Designing a nanobody against TonB

The target is TonB from Gammaproteobacteria: MKNNNTAPARTAPSTSTAAAKPTVTAPSGPRAISRVQPSYPARAQALRIEGTVRVKFDVSPDGRIDNLQILSAQPANMFEREVKSAMRRWRYEQGRPGTGVTMTIKFRLNGVEIN

The starting nanobody, numbered sequentially along its chain, is: QVQLQESGGGLVQAGGSLRLSCAASGSTSNINIMGWYRQAPGKEREFVAGIARNRFINYADSVKGRFTISRDNAKNTVYLQMNSLKPEDTAVYYCAVALGTNGNTIIIDERNYNYWGQGTQVTVSS

Structure prediction before any mutation:
């Protein structure tokens, strides 16, 4: 019996994959979806004290804040608790993690301002 | 149900100033956040500034210290005062509003804005 050329019957179906990867101009960093406003502390409100808190944090892949640090607070020991409380409720876009994000939160009597 | 009309765009020399306005009309009682986005040719649309009904304010880093957002709730109008303009501020500026049930949250992701204006061109010449 002649040994027929074993046909490559196992020719896998060709798959056409159009994976075009354009050059990405990456936007920096995580993208916020929502930021809960920090409450004005009652004592600071009553004394008409304004202040500034600078923070540093990471954004996890699930869009939550990790490793929150207070970089500075002026005045000290006045606004930090409210900043931490609000930031636990902040949400960022999932799948866009980042490290070392910094922000300034300004407490003004006429409104809170976030950089 | 909400219509937005921008005004105040134009051509200005670098270092100059412009004031944008955006009036909302229609079913305006549930507007919580009013904001500004901009898009330069060949770039993604980006957040510029936003202000909630209770005056909770956010700015993009690129405009902090130069731009000021404000609103008049009685007129359902948001303003953007743009000072110290630079050529990189050249873009179409869009007004946008987000409806909501409370004023504690600024929504930066453009996907959460319910209504958009048609845009106004700002051109800053060097």
């Amino acid at each position: 019996m002649k040994n027929n050329n074993t046909a490559p019957a196992r020719t896998a179906p060709s798959t056409s994959t159009a994976a075009a990867k354009p050059t990405v101009t990456a936007p920096s960093g995580p993208r916020a979806i929502s930021r809960v406003q920090p409450s004005y502390p009652a004592r600071a409100q009553a004394l008409r004290i304004e202040g500034t808190v600078r923070v540093k944090f990471d954004v996890s892949p699930d869009g939550r804040i990790d490793n929150l640090q207070i970089l500075s607070a002026q005045p000290a020991n006045m606004f930090e608790r409210e900043v931490k409380s609000a930031m636990r409720r902040w949400r960022y876009e999932q799948g866009r993690p980042g490290t070392g994000v910094t922000m300034t939160i300004k407490f003004r009597l006429n409104g809170v301002e976030i950089n | 149900q909400v219509q937005l009309q921008e005004s105040g765009g134009g051509l200005v020399q670098a270092g100059g100033s412009l004031r944008l306005s955006c009036a909302a009309s229609g079913s305006t009682s549930n507007i919580n956040i009013m904001g500004w986005y901009r898009q330069a040719p060949g770039k993604e649309r980006e957040f510029v500034a936003g202000i909630a009904r209770n005056r909770f304010i956010n700015y993009a880093d690129s405009v902090k210290g130069r731009f000021t957002i404000s609103r008049d709730n009685a007129k359902n109008t948001v303003y953007l005062q743009m000072n110290s303009l630079k050529p990189e501020d050249t873009a179409v500026y869009y007004c946008a509003v987000a409806l909501g049930t409370n004023g504690n949250t600024i929504i930066i992701d453009e996907r959460n804005y319910n209504y958009w204006g048609q845009g106004t061109q700002v051109t800053v010449s060097s």

All structures and binding outcomes here are computed predictions, with no experimental affinity measurements behind them.

Round 1. What does R55L+F56N do to the starting design? The variant is predicted to bind far worse and cannot be placed reliably. In the binder's CDR2, Arg55 only grazes TonB, whereas Phe56 rests against the target's Val36, Gln37, Pro38, Val112 and Ile114. A small, polar asparagine probably cannot cover this largely nonpolar patch, though the paired mutations leave the cause open.

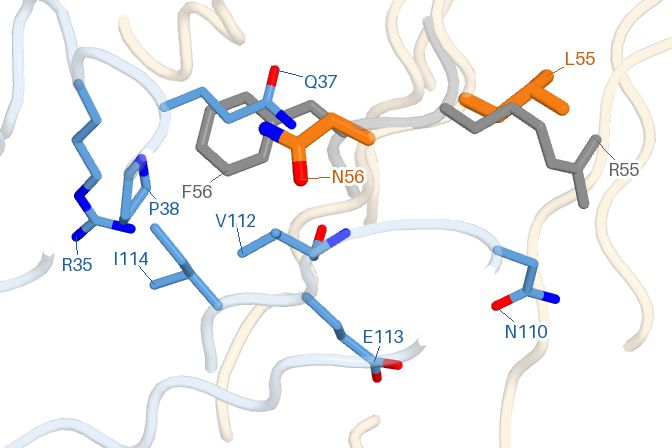
R55L+F56N laid onto the earlier pose near TonB's Gln37, Pro38, Val112 and Ile114, with old side chains gray, new ones orange and target residues blue. Dashes in these pictures mark polar contacts in a single prediction; only those that persist from model to model count as bonds in the text.

Round 2. How does I57R in CDR2 fare? It is predicted to bind better and becomes the incumbent. Like isoleucine, arginine makes backbone hydrogen bonds with TonB's Val112 and Ile114 and lies against its Glu113. In a shifted pose, it adds hydrogen bonds to the target's Asn110 and the backbone of Gly111. Its long reach and polar tip plausibly explain the gain.

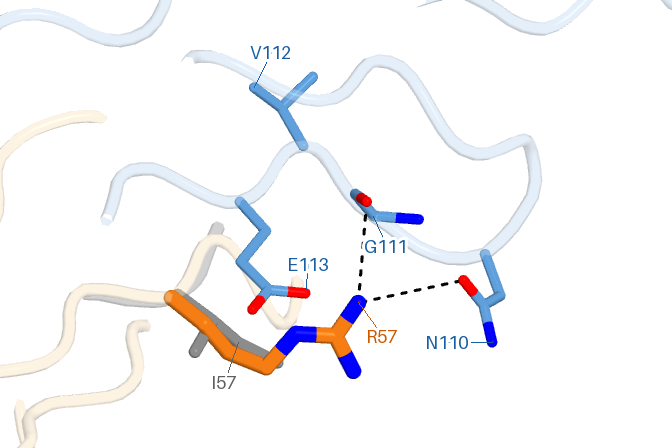
I57R beside TonB's Asn110, Gly111, Val112 and Glu113.

Round 3. What follows from I107V in CDR3? Predicted binding is better, so Val107 joins Arg57 in the incumbent. Either side chain just brushes the target around Ile33. The gains lie elsewhere: the binder's Ile108 and Asp109 form backbone hydrogen bonds with Ile33, and its framework Glu44 makes a salt bridge with TonB's Arg31. The smaller residue may let the loop settle closer.

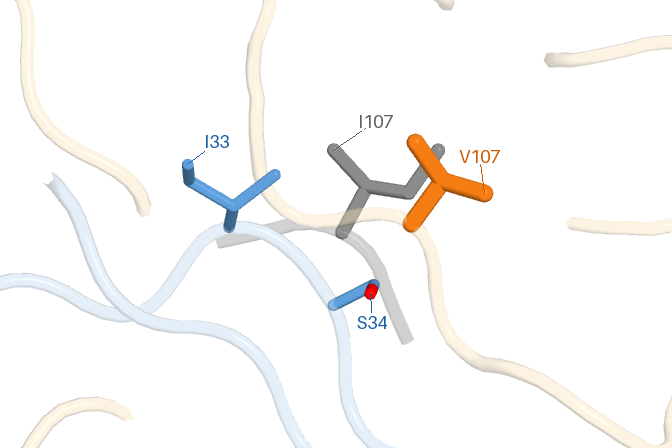
I107V near TonB's Ile33 and Ser34.

Round 4. What happens with F56E+N58S in CDR2? The pair is predicted to bind far worse, with no dependable pose. The incumbent's Phe56 covers the patch around TonB's Val112, while its Asn58 hydrogen-bonds to the target's Arg35 and touches Ile114. Burying a charged glutamate would be costly, and serine may be too short to reach Arg35. Either could be responsible.

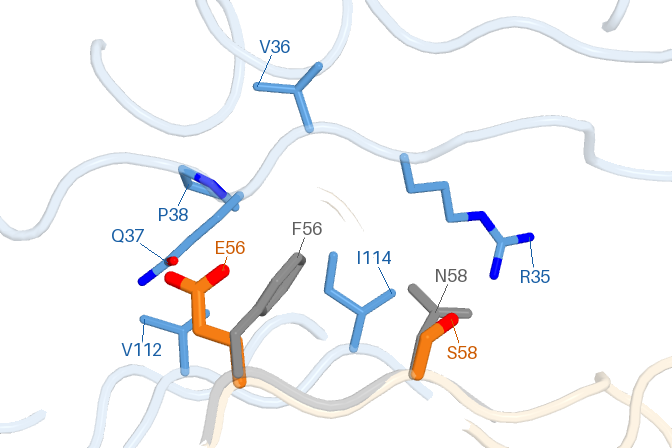
F56E+N58S laid onto the earlier pose near TonB's Arg35, Val36, Val112 and Ile114.

Round 5. Where does I106R in CDR3 lead? It leads to far worse predicted binding and an uncertain placement. The binder's Ile106 pairs its backbone with TonB's Arg35. Arginine could make the same bond in principle, so its bulk or its positive charge near Arg35 may be disrupting the pairing.

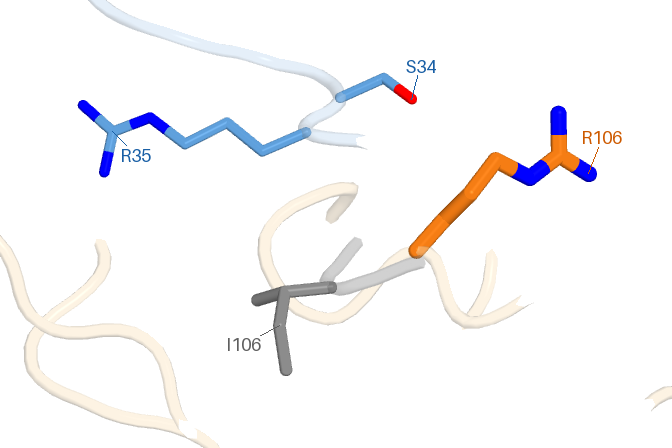
I106R beside TonB's Ser34 and Arg35.

Round 6. What is the effect of R57A? The design is predicted to bind far worse. Alanine preserves the backbone bonds to TonB's Val112 and Ile114 but loses the contact with Glu113. Backbone pairing alone seems insufficient here, since isoleucine and arginine both also offer a substantial side chain to that glutamate.

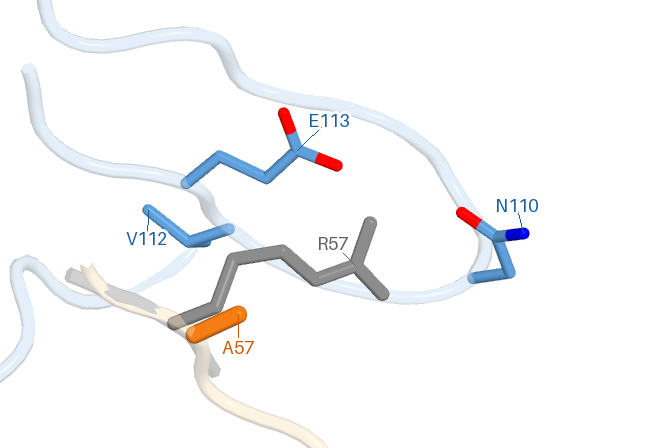
R57A near TonB's Asn110, Val112 and Glu113.

Round 7. How does the binder respond to D109T in CDR3? Its predicted binding is far worse, and no pose can be trusted. Asp109 both leans on TonB's Ile33 and shares a backbone hydrogen bond with it. Threonine removes a charge and branches close to the backbone, which might distort the loop, but the contacts do not settle the reason.

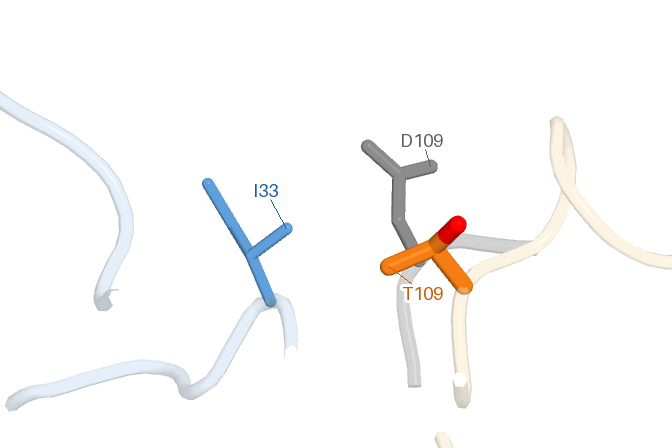
D109T laid onto the earlier pose beside TonB's Ile33.

Round 8. What comes of T105W in CDR3? This variant is predicted to bind worse. Threonine skims the target's Ser34, Arg35 and Val36, while tryptophan presses against Val36. The firmer contact does not pay off, perhaps because the large ring is awkward to fit beside the paired backbones.

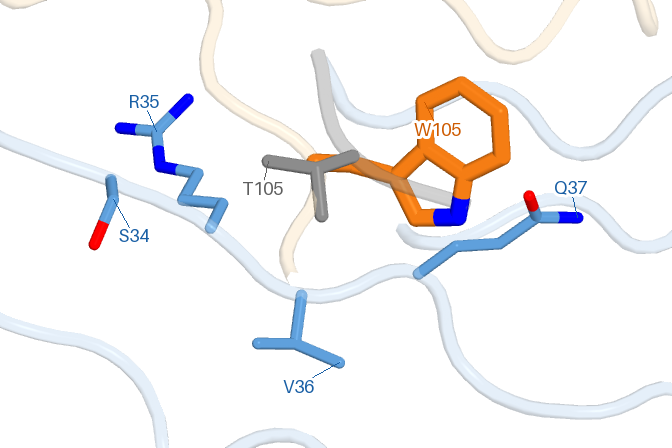
T105W alongside TonB's Ser34, Arg35, Val36 and Gln37.

Round 9. How does Y59H+I108Q compare with the incumbent? It is predicted to bind worse, in a shifted pose. In CDR2, Tyr59's contact with TonB's Glu113 and backbone bond to Ile114 give way to a histidine hydrogen bond with Asn115. In CDR3, Gln108 keeps the target's Ala32 and Ile33 as partners but loses Arg35. The binder's Asp109 also loses its backbone bond to Ile33. Both loops appear to loosen, and neither mutation can be singled out.

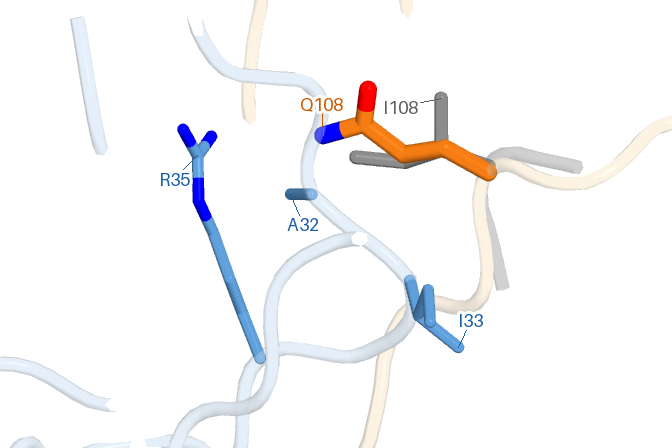
I108Q near TonB's Ala32, Ile33 and Arg35, with the old binder laid onto the new pose.

Round 10. What does A52N+N112L change? The pair is predicted to bind better, and both mutations enter the incumbent. Neither original residue touches TonB steadily. Now Asn52 in CDR2 hydrogen-bonds to the target's Gln37, replacing a bond from the binder's Asn54, and Leu112 in CDR3 grazes TonB's Ile33. The binder's Phe56 gains contact with Arg35, while its Asn58 leaves Ile114. A better-placed amide partner for Gln37 may help, but the credit cannot be divided.

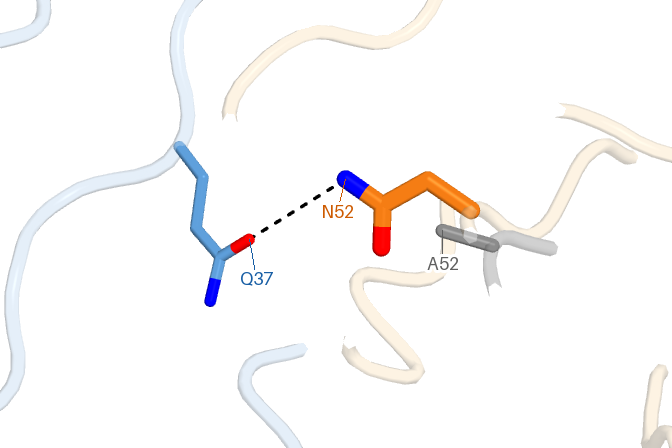
A52N beside TonB's Gln37.

Round 11. How does R55K+T105S perform? Predicted binding is about the same, so the incumbent stays. Lysine, like arginine, only skims TonB's Asn110, Gly111 and Val112. Serine, like threonine, lightly touches the target around Arg35 and Val36. Both are conservative swaps at marginal contacts, which fits the outcome.

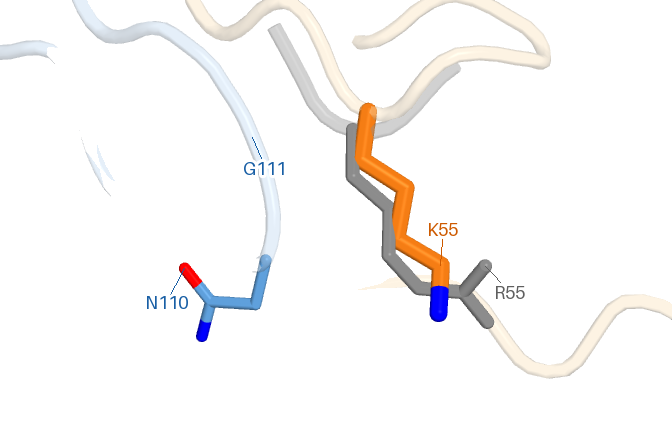
R55K near TonB's Asn110 and Gly111.

Round 12. What results from Y59M+I106Q? Together they are predicted to bind worse. The binder's Met59 makes a backbone bond with TonB's Ile114 but gives up tyrosine's contact with Glu113. Gln106 retains the backbone bond to the target's Arg35. The lost ring contact is one candidate cause, and replacing a branched, strand-favoring isoleucine is another.

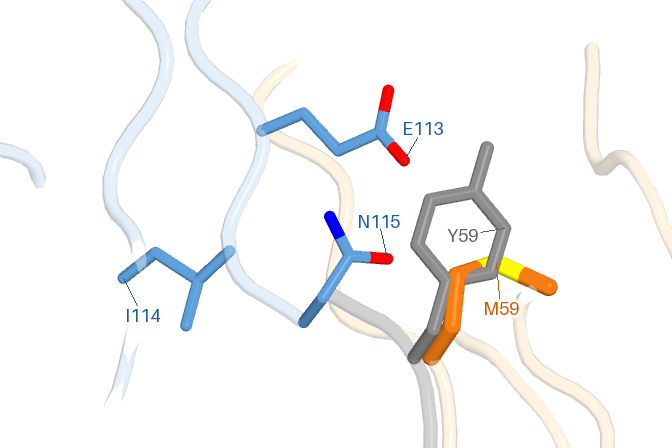
Y59M beside TonB's Glu113, Ile114 and Asn115.

Round 13. And what about I106E+I108M in CDR3? The prediction is worse binding. Both positions keep their backbone bonds, to TonB's Arg35 and Ile33 respectively, but Glu106 gains no salt bridge with Arg35. Met108 extends its contacts from the target's Ala32 and Arg35 to Ile33 and Ser34, and the binder's Asn58 touches Ile114 again. These contacts do not explain the decline, though the isoleucines may hold the strand's shape better.

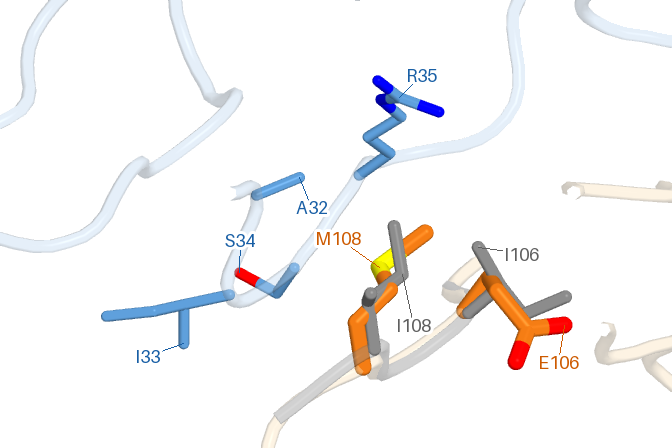
I106E+I108M alongside TonB's Ala32, Ile33, Ser34 and Arg35.

Round 14. How does R55L+L112W turn out? It is predicted to bind far worse and finds no reliable position on the target. In the incumbent, Arg55 lightly touches TonB around Gly111, and Leu112 brushes its Ile33. Such slight contacts offer little explanation, although a bulky tryptophan could crowd CDR3.

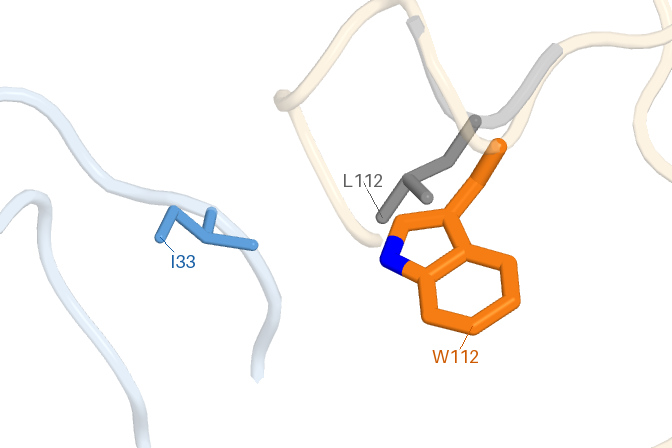
L112W laid onto the earlier pose near TonB's Ile33.

Round 15. What does R55L do alone? Predicted binding is essentially unchanged, and the incumbent keeps Arg55. Leucine grazes the same target residues, Asn110, Gly111 and Val112, so the charge seems dispensable. This points to L112W as the problem in round 14 and, less directly because the background differs, to F56N in round 1.

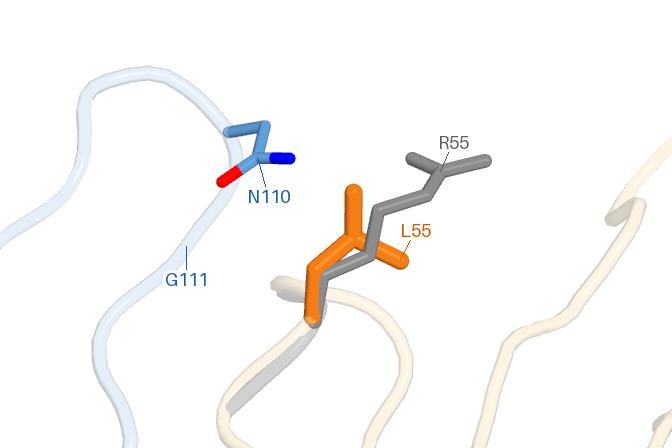
R55L near TonB's Asn110 and Gly111, with the old binder laid onto the new pose.

Round 16. What is the outcome of N58I in CDR2? The variant is predicted to bind far worse. Isoleucine lies against TonB's Arg35 but cannot make asparagine's side-chain hydrogen bond. The binder's Phe56 also loses contact with Arg35, and its Arg57 with the target's Glu113. The amide appears to help hold this stretch in place.

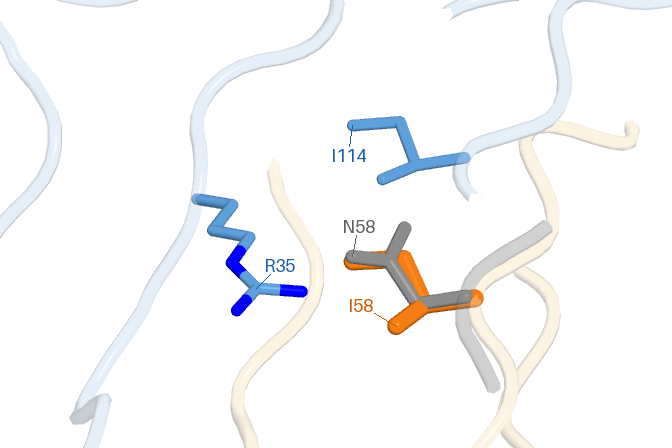
N58I near TonB's Arg35 and Ile114.

Round 17. How does N54R+Y59F in CDR2 fare? It is predicted to bind about as well as the incumbent, which is retained. Arg54, like asparagine, only brushes TonB's Gln37 and Gly111. Phe59 keeps the contact with the target's Glu113 and adds a backbone bond to Ile114, suggesting that tyrosine's ring matters more than its hydroxyl.

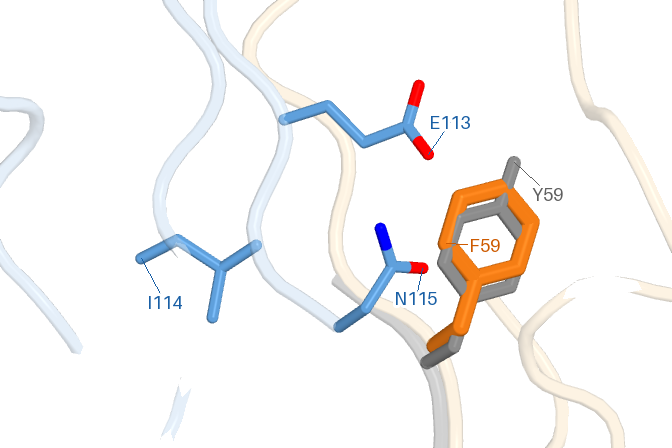
Y59F beside TonB's Glu113, Ile114 and Asn115.

The best design overall carries A52N+I57R+I107V+N112L and is predicted to bind far better than the start, with a confidently modelled interface: QVQLQESGGGLVQAGGSLRLSCAASGSTSNINIMGWYRQAPGKEREFVAGINRNRFRNYADSVKGRFTISRDNAKNTVYLQMNSLKPEDTAVYYCAVALGTNGNTIVIDERLYNYWGQGTQVTVSS

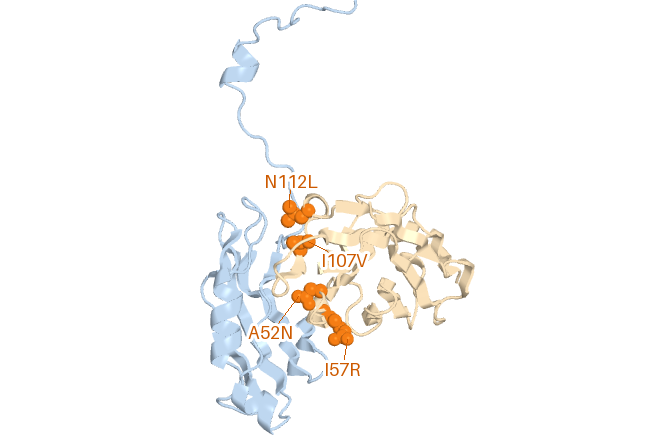
The final complex, with TonB pale blue, the binder pale orange and side chains that differ from the start as orange spheres.

What does TonB want from a binder? The predictions favor backbone pairing along two stretches: binder residue 57 with the target's Val112 and Ile114, and binder residues 104, 106, 108 and 109 with the target's Gln37, Arg35 and Ile33.

In CDR2, they favor Phe56 on the nonpolar patch, a long Arg57 reaching past TonB's Glu113 toward Asn110, an amide at 58 for Arg35, and a six-membered aromatic ring at 59. Asn52, which bonds to Gln37, is favored in combination with Leu112. In CDR3, they favor a small residue at 105, isoleucines at 106 and 108, Val107 and Asp109. The framework's Glu44 supplies a salt bridge to the target's Arg31, while binder positions 54 and 55 look tolerant.

The predictions argue against alanine at 57, isoleucine at 58, tryptophan at 105, arginine at 106 and threonine at 109. On evidence from paired mutations, they also disfavor polar or charged residues at 56 and tryptophan at 112.